Side-chain preferences at an antibody interface with a fungal BolA-like protein

The target is a BolA-like protein from a fungus of uncertain classification. Its site combines helices bearing both charged and hydrophobic side chains, a strand available for backbone pairing, and neighbouring loops.

Target sequence: MHKFSLSFISRVRVAFLHNIKKMTEIGPIHLNIQKKLTDSLNPTTLEIINESHLHANHQAMKNVKSKETHFSVSIVSEQFEGKTILQRHRLIYQLLDDELKAGVHALSIKAKTPKEVEQ

Starting antibody Fv: VH: EVQLVESGAEVKKPGASVKVSCKASGYTFERSVIHWVRQAPGQRLEWMGWINPITGSTKYSQKFQDRVTITRDTSASTAYMELSSLRSEDTAIYYCARPLSTFKGDTLYISMLVLAYWGQGTLVTVSS VL: QSALTQPASVSGSPGQSITISCTGTSSDIGRYDIVSWFQQHPGKAPKLMLYDVSKRPSGVSSRFSGSKSGNTASLTISGLQAEDEADYYCSSAAGGNTLVFGGGTKLTVL

Co-folded model of the target and the binder:
């Protein structure tokens, strides 16, 4: 059993509570998208935005942190090098097929290489 | 412009199968799912299912899942709906439909359920 | 497959406004803001008139408007014209990116 200093324990508890708060603000479909794209494409940049609230006009949407129906994905990965934009979208569509079947109604995809972003 | 052109009318006997085709043009076929919806004479629209043309993965209505098979041929930009064990109640117009989607610059926007584009419909008549 | 409930028919005179209701459940209309309306003239495919409750596709007249409250969506057609005489269907998202349709409403313009 390791002894931790009080300062270390306090910092770990703060980080743990901060991570719990972030997880409760991000729903399960968002986490699955993040995991699948991270694991498969090892991106240098990955931005996933849940936009479901921008398309809701109804109080019922608040009962599940979000309905997780609308997402915007911006991803930068070296694995897109040598691939056309259609091939990159095809790859992302393949990876997220389960999320489309689970209820993602709309998806915005931007997929670039690190070289394209630096230009 | 987006166009969905379906195969011609079919006459079938009970117990047979029918396969309706839907040829897409005016867009990149892989960028949108294809839905199938039927309408019996004087009756409501019934959703049957959709196919992801990239993966071939399908989602079916519970009512039809045991008898419907939706497929595609990406090289021909064509989706297919096959309905087996036909009965007289299957007499209907069968539509393919595509959701709204757009491509601007390097960004693809996909909508899954807003059926903006429809084929002309295929009448399937099932009679003894 | 659940059905959305619509009145079988509605009628109005030229220039009037009419409203068509579409009632579902907390599992479809009550859960999602993904409601579409379709116009269908005899012998023709359905035409999308509204989506996402209240949005109009390009080329659809501003006489068509939509709203939703609870488990009920509504289509309102103002300034009725003879060519508005048609069948009208609603649809809603249901779980897992599935769709459910209403039974349809025949609009007669008198």

All structures and outcomes here reflect a computational view of the interface, and none is a laboratory measurement. The prefixes H: and L: mark the antibody's heavy and light chains, target residues have no prefix, and numbering is sequential along each chain.

At the start, CDR-H3 pairs its backbone with His105, Leu107 and Ile109, while CDR-H2 lies against the helical stretch from Arg90 to Lys101. The light chain touches the regions around Ala56, Thr69 and His105.

The first trial pairs H:I110T with L:N97Y, and the predicted effect on binding is strongly unfavorable. Originally, H:Ile110 rests against Tyr93 and pairs with the Leu107 backbone, while L:Asn97 touches Gly103 and hydrogen-bonds to the backbones of Leu100 and Val104. Threonine offers less hydrophobic surface and tyrosine may crowd the loop, but the variant cannot be placed reliably, and neither swap can be singled out.

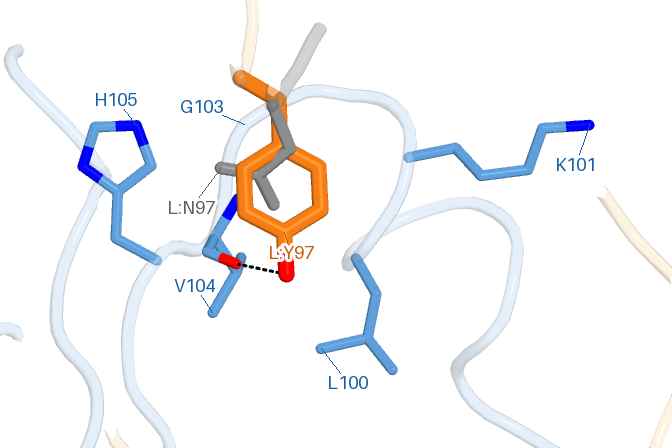
L:N97Y near Leu100, Gly103 and Val104, with the old side chain gray, the new one orange and target residues blue. Dashes in these pictures mark polar contacts in a single prediction; the text goes by what most predictions agree on, which may be fewer bonds.

The second trial, H:T58W with L:N97A, is predicted to bind far more loosely than the starting design. Alanine cannot make asparagine's side-chain hydrogen bonds, and tryptophan adds bulk where the H:Thr58 backbone bonds to Lys101. Either could matter, and no dependable arrangement of the complex emerges to distinguish them.

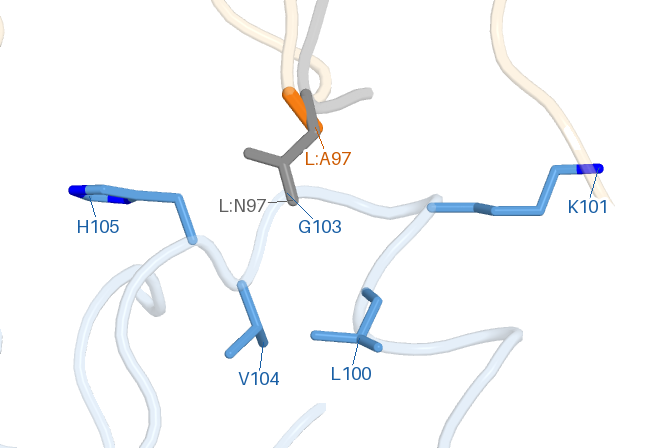
L:N97A beside Leu100, Gly103 and Val104.

Consider next L:I34Y, which is expected to worsen binding. The CDR-L1 isoleucine lies against His105. Tyrosine keeps that contact and adds a hydrogen bond to the His105 backbone, while L:Asp33 gains a backbone bond with His55. These gains do not explain the decline, and the swap is set aside.

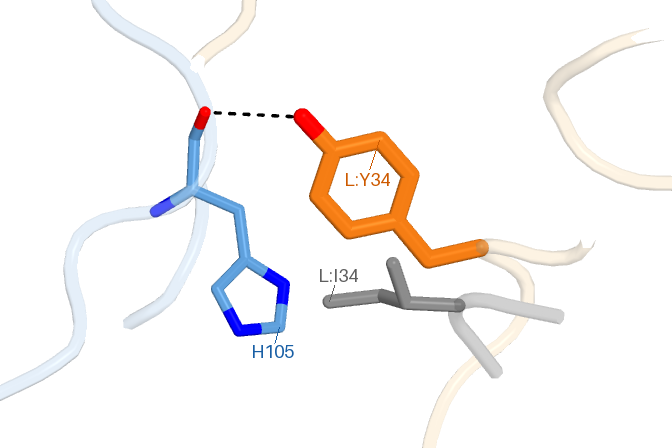
L:I34Y beside His105.

The L:N97T swap compromises predicted affinity. Threonine still bonds to the Leu100 backbone, but exchanges the Val104 bond for one to Gly103 and leans on Leu100 and His105. Elsewhere, H:Thr28 leaves Leu86. Asparagine's longer, unbranched reach plausibly suits this turn better, and the starting design remains the best design so far.

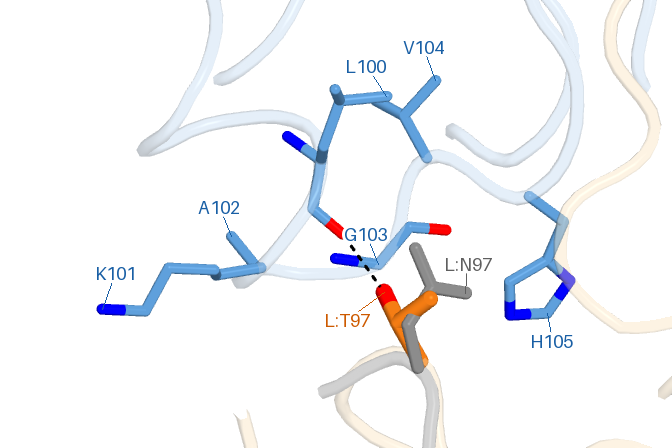
L:N97T with the target segment from Leu100 to His105.

For H:L108E with H:L113F, the computed effect on binding is strongly unfavorable. The original CDR-H3 leucines cover His89 and His105 respectively, and H:Leu108 also pairs with the Ile109 backbone. Partly burying a carboxylate or accommodating a larger ring could be costly, but without a trustworthy structure for the variant, both explanations are conjecture.

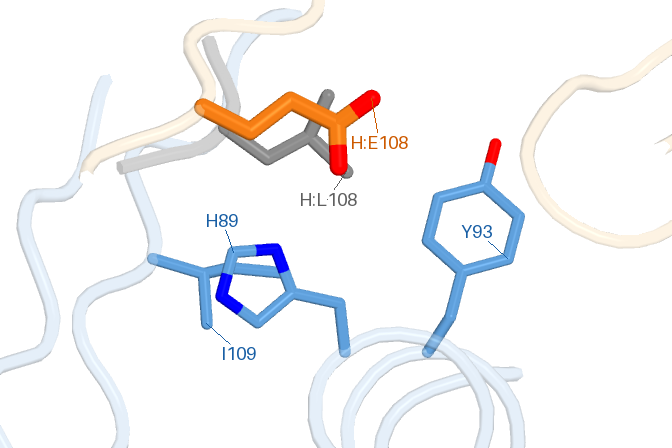
H:L108E among His89, Tyr93 and Ile109.

The next trial, H:N52L, is predicted to bind more tightly than the best design so far. This CDR-H2 position gives up a hydrogen bond to Asp97 and settles against Tyr93. H:Ile54 gains contacts with Leu86 and His89, and H:Glu30 replaces H:Thr28 against Leu86, although H:Thr55 loses its hold on Asp97. Hydrophobic coverage of the helix appears to outweigh the lost polar contacts, and the swap is carried forward.

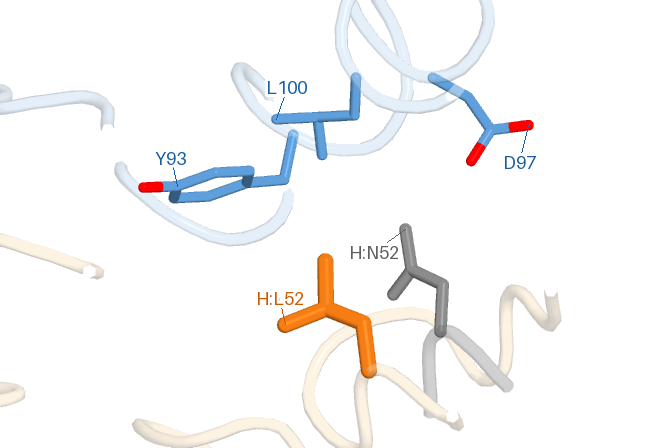
H:N52L near Tyr93, Asp97 and Leu100.

Consider L:D33Y, which is expected to leave binding about the same. Aspartate touches Ala56 and bonds to the Asn57 backbone, whereas tyrosine spreads over Ala56, Ala60 and Val64 without that bond. The added nonpolar contact may simply offset the loss, and the swap is not kept.

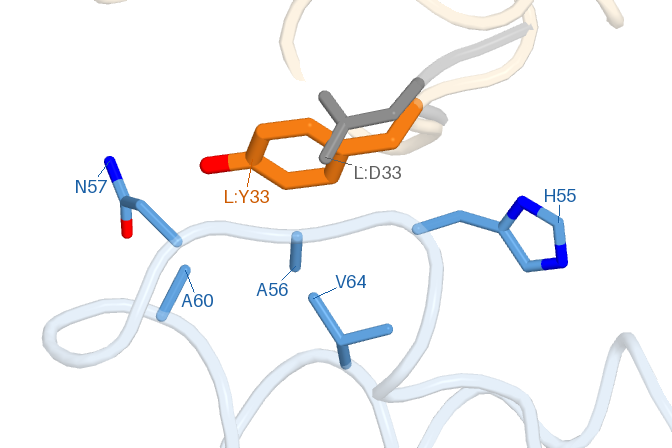
L:D33Y near Ala56, Asn57, Ala60 and Val64.

Together, H:P99S and L:I34Y boost predicted affinity. L:Ile34, which by now touches His70 and His105, gives way to a tyrosine that lies against His105 and bonds to its backbone. Neither H:Pro99 nor H:Ser99 contacts the target steadily, but CDR-H3 contacts shift: H:Phe103 gains His89 and H:Asp106 gains packing against Ile85 and Lys112. Meanwhile, H:Leu113 leaves His105 and H:Lys59 loses its bond to Lys101.

Removing proline may let the loop settle differently. However, the earlier trial of L:I34Y lacks H:N52L as well as H:P99S, so the comparison does not isolate the cause. Both swaps join the best design so far.

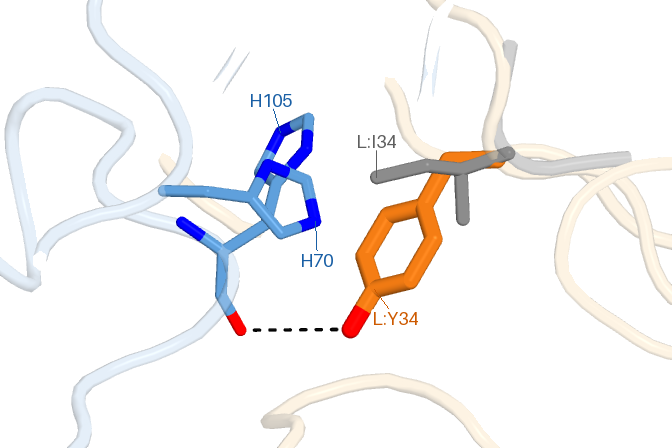
L:I34Y with His70 and His105.

For H:Y109L with L:Y34F, the predicted effect is negligible. Leucine keeps the strand contact with Ser108 but loses Ala106. Phenylalanine, lacking the hydroxyl, forfeits the His105 backbone bond while touching Thr69, His70 and His105, and H:Leu113 returns to His105. These exchanges may balance, and neither swap is retained.

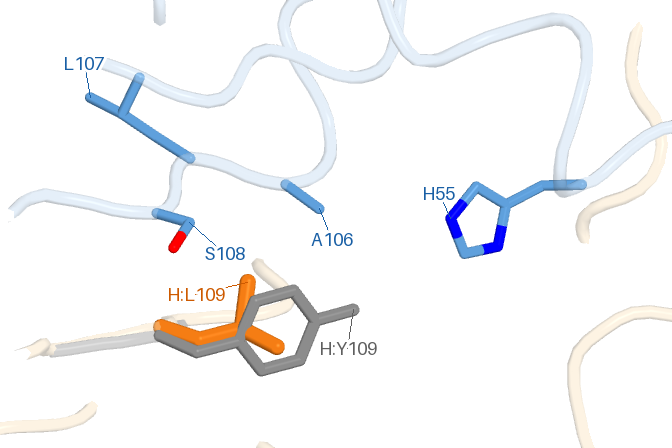
H:Y109L near His55, Ala106, Leu107 and Ser108.

The pair H:T58D and H:I110Y is modelled as binding far more loosely than the best design so far. Both positions keep their contacts, the first with Lys101 and the second with Tyr93 and Leu107. Around them, H:Asp106 loses Ile85, H:Tyr109 loses Ser108 and L:Tyr34 loses its His105 bond, though H:Lys59 and H:Leu113 regain contacts. A bulky ring may displace CDR-H3, or the new charge may be poorly accommodated, and the trial cannot separate the two.

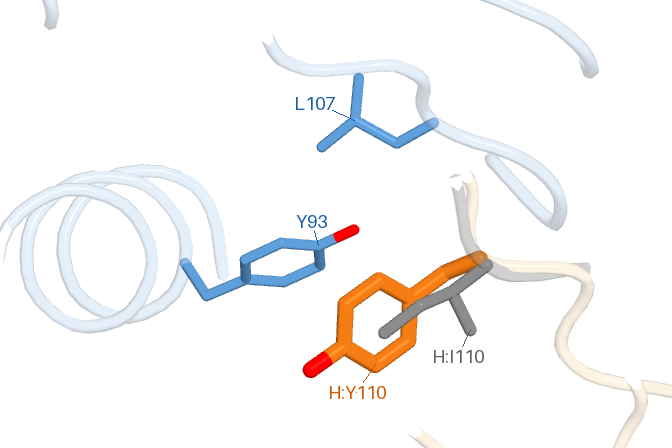
H:I110Y beside Tyr93 and Leu107.

Consider H:W50Y, which has little computed effect on binding. Tryptophan lies against Lys101, which the smaller tyrosine only grazes. H:Lys59 regains its bond to the Lys101 backbone and H:Met112 meets Leu100, perhaps in compensation. Tryptophan stays.

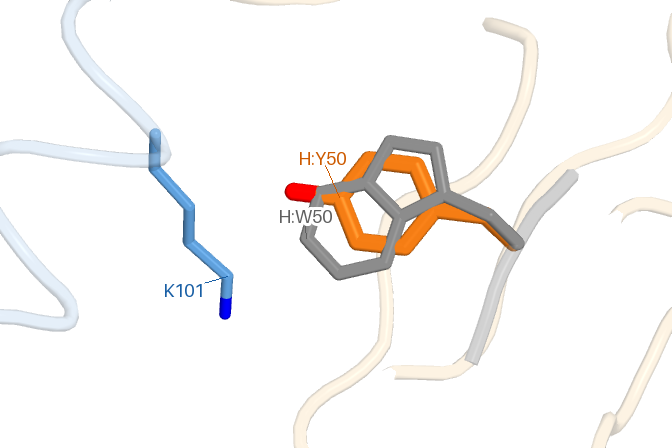
H:W50Y beside Lys101.

The L:R31E swap leaves predicted affinity essentially intact. This position bonds to Lys67 through its backbone before and after, which probably explains why a charge reversal is tolerated. L:Tyr34 moves its hydrogen bond from His105 to Thr69, while H:Met112 and H:Leu113 pick up Leu100 and His105 respectively. The swap is not adopted.

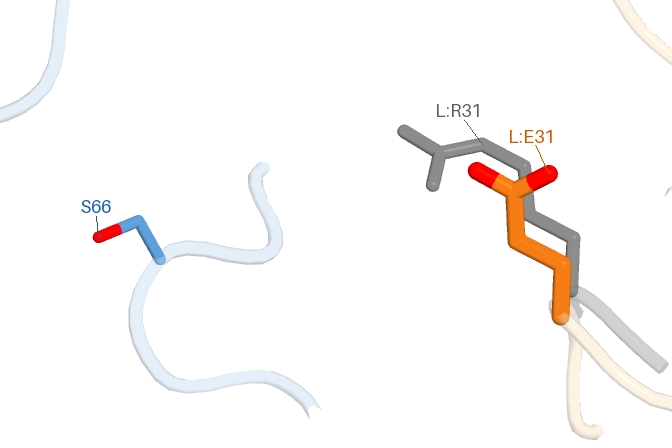
L:R31E near Ser66.

For L:R31S with L:D33E, the modelled effect is again neutral. Serine only brushes Lys67, while glutamate touches His55 and Ala56 without the Asn57 bond, and L:Tyr34 reaches His70. The original polar contacts seem replaceable, and the best design so far is unchanged.

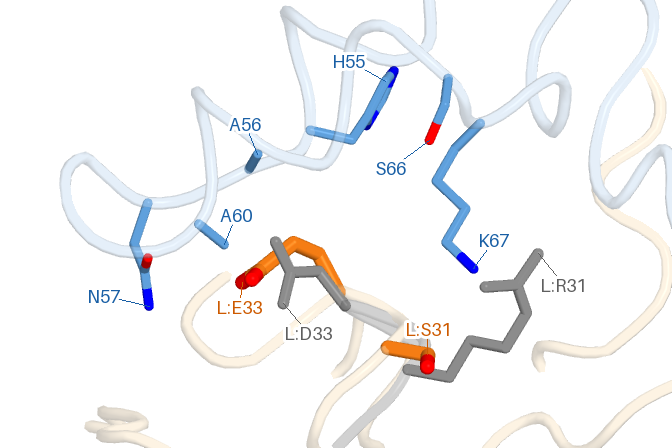
L:D33E and L:R31S near His55, Ala56, Asn57 and Lys67.

A trial of L:K55G is predicted to be indistinguishable from the best design so far. The CDR-L2 lysine hydrogen-bonds to His55, whereas glycine makes no lasting contact. That bond may be worth little, as is common where water competes for both partners. The swap is not kept.

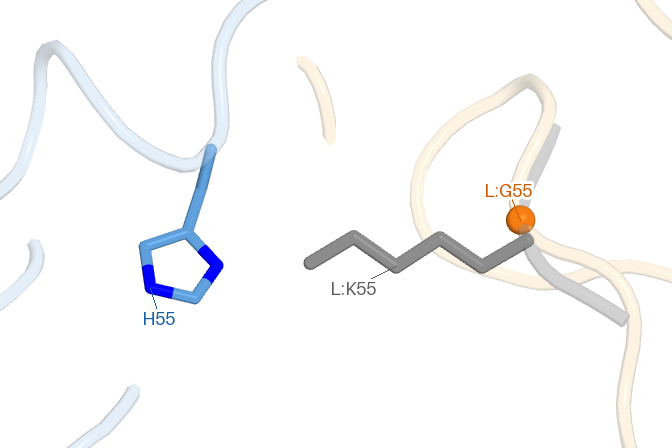
L:K55G beside the target's His55.

Consider H:I54M with L:D33G, which together are expected to leave binding much as it is. Methionine preserves isoleucine's contacts with His89, Arg90 and Tyr93, including the backbone bond to Arg90, but misses Leu86. Glycine abandons Ala56 and Asn57, while L:Tyr34 gains His70 and L:Asn97 loses Gly103. Another hydrophobic side chain apparently serves on the helix, but neither swap is carried forward.

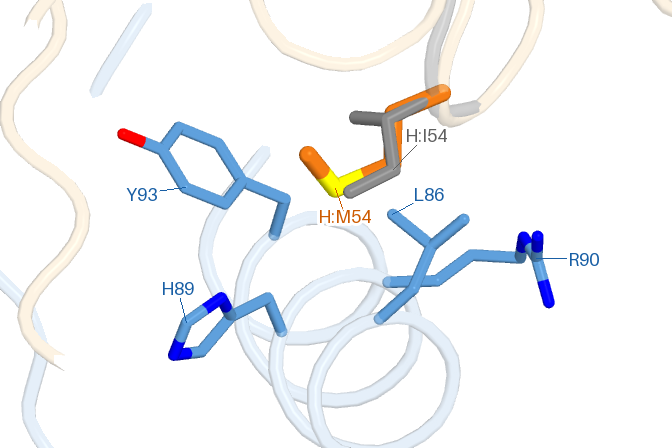
H:I54M among Leu86, His89, Arg90 and Tyr93.

The L:Y34N swap spares predicted affinity. Asparagine scarcely reaches His105, giving up tyrosine's packing and hydrogen bond, while H:Leu113 regains His105 and L:Asn97 loses Gly103. The aromatic ring therefore seems dispensable in this background, although tyrosine stays because the swap brings no gain.

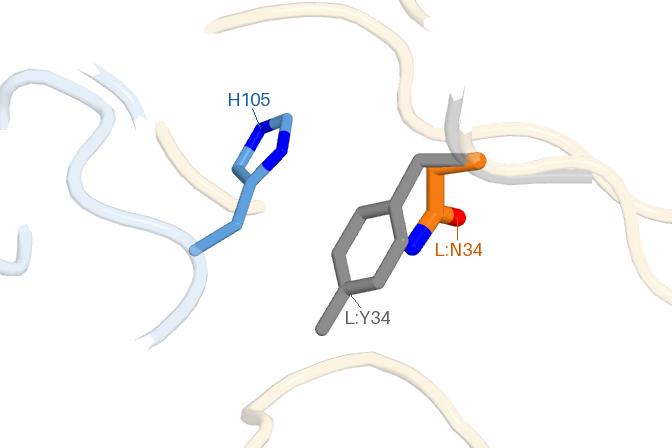
L:Y34N beside His105.

The best design overall carries H:N52L, H:P99S and L:I34Y. It is predicted to bind far better than the start, with a confidently modelled interface.

Final sequence: VH: EVQLVESGAEVKKPGASVKVSCKASGYTFERSVIHWVRQAPGQRLEWMGWILPITGSTKYSQKFQDRVTITRDTSASTAYMELSSLRSEDTAIYYCARSLSTFKGDTLYISMLVLAYWGQGTLVTVSS VL: QSALTQPASVSGSPGQSITISCTGTSSDIGRYDYVSWFQQHPGKAPKLMLYDVSKRPSGVSSRFSGSKSGNTASLTISGLQAEDEADYYCSSAAGGNTLVFGGGTKLTVL

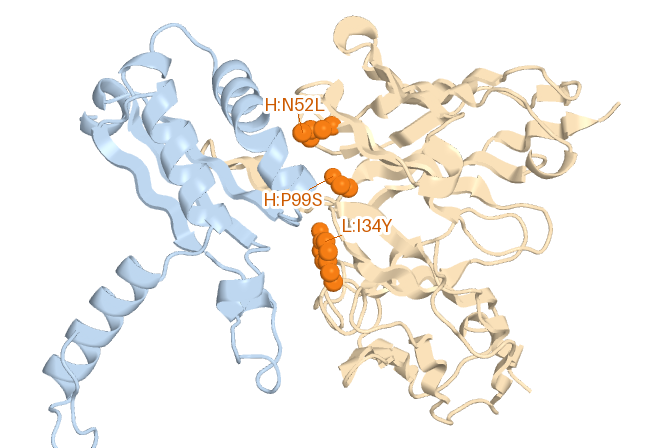
The whole final complex, with the target pale blue, the binder pale orange and side chains that differ from the start as orange spheres.

The predictions favor a binder that pairs CDR-H3 with the target backbone from His105 to Ile109 and covers the helix around His89 and Tyr93 with hydrophobic side chains. Leucine is preferred to asparagine at H:52, and isoleucine or methionine appears suitable at H:54. H:Leu108 and H:Ile110 are best left aliphatic, although the evidence against glutamate at the former, and threonine or tyrosine at the latter, comes only from paired swaps. The same caution applies to retaining H:Thr58 and H:Leu113.

At the turn from Leu100 to Val104, the predictions favor the amide of L:Asn97, since every variant replacing it fares worse, including threonine alone. They support H:Ser99 together with L:Tyr34 in the presence of H:Leu52, but not that tyrosine added alone to the starting design. Once this combination is in place, L:34 tolerates other side chains, and the alternatives tried at H:50, H:109, L:31, L:33 and L:55 likewise offer little predicted gain or loss.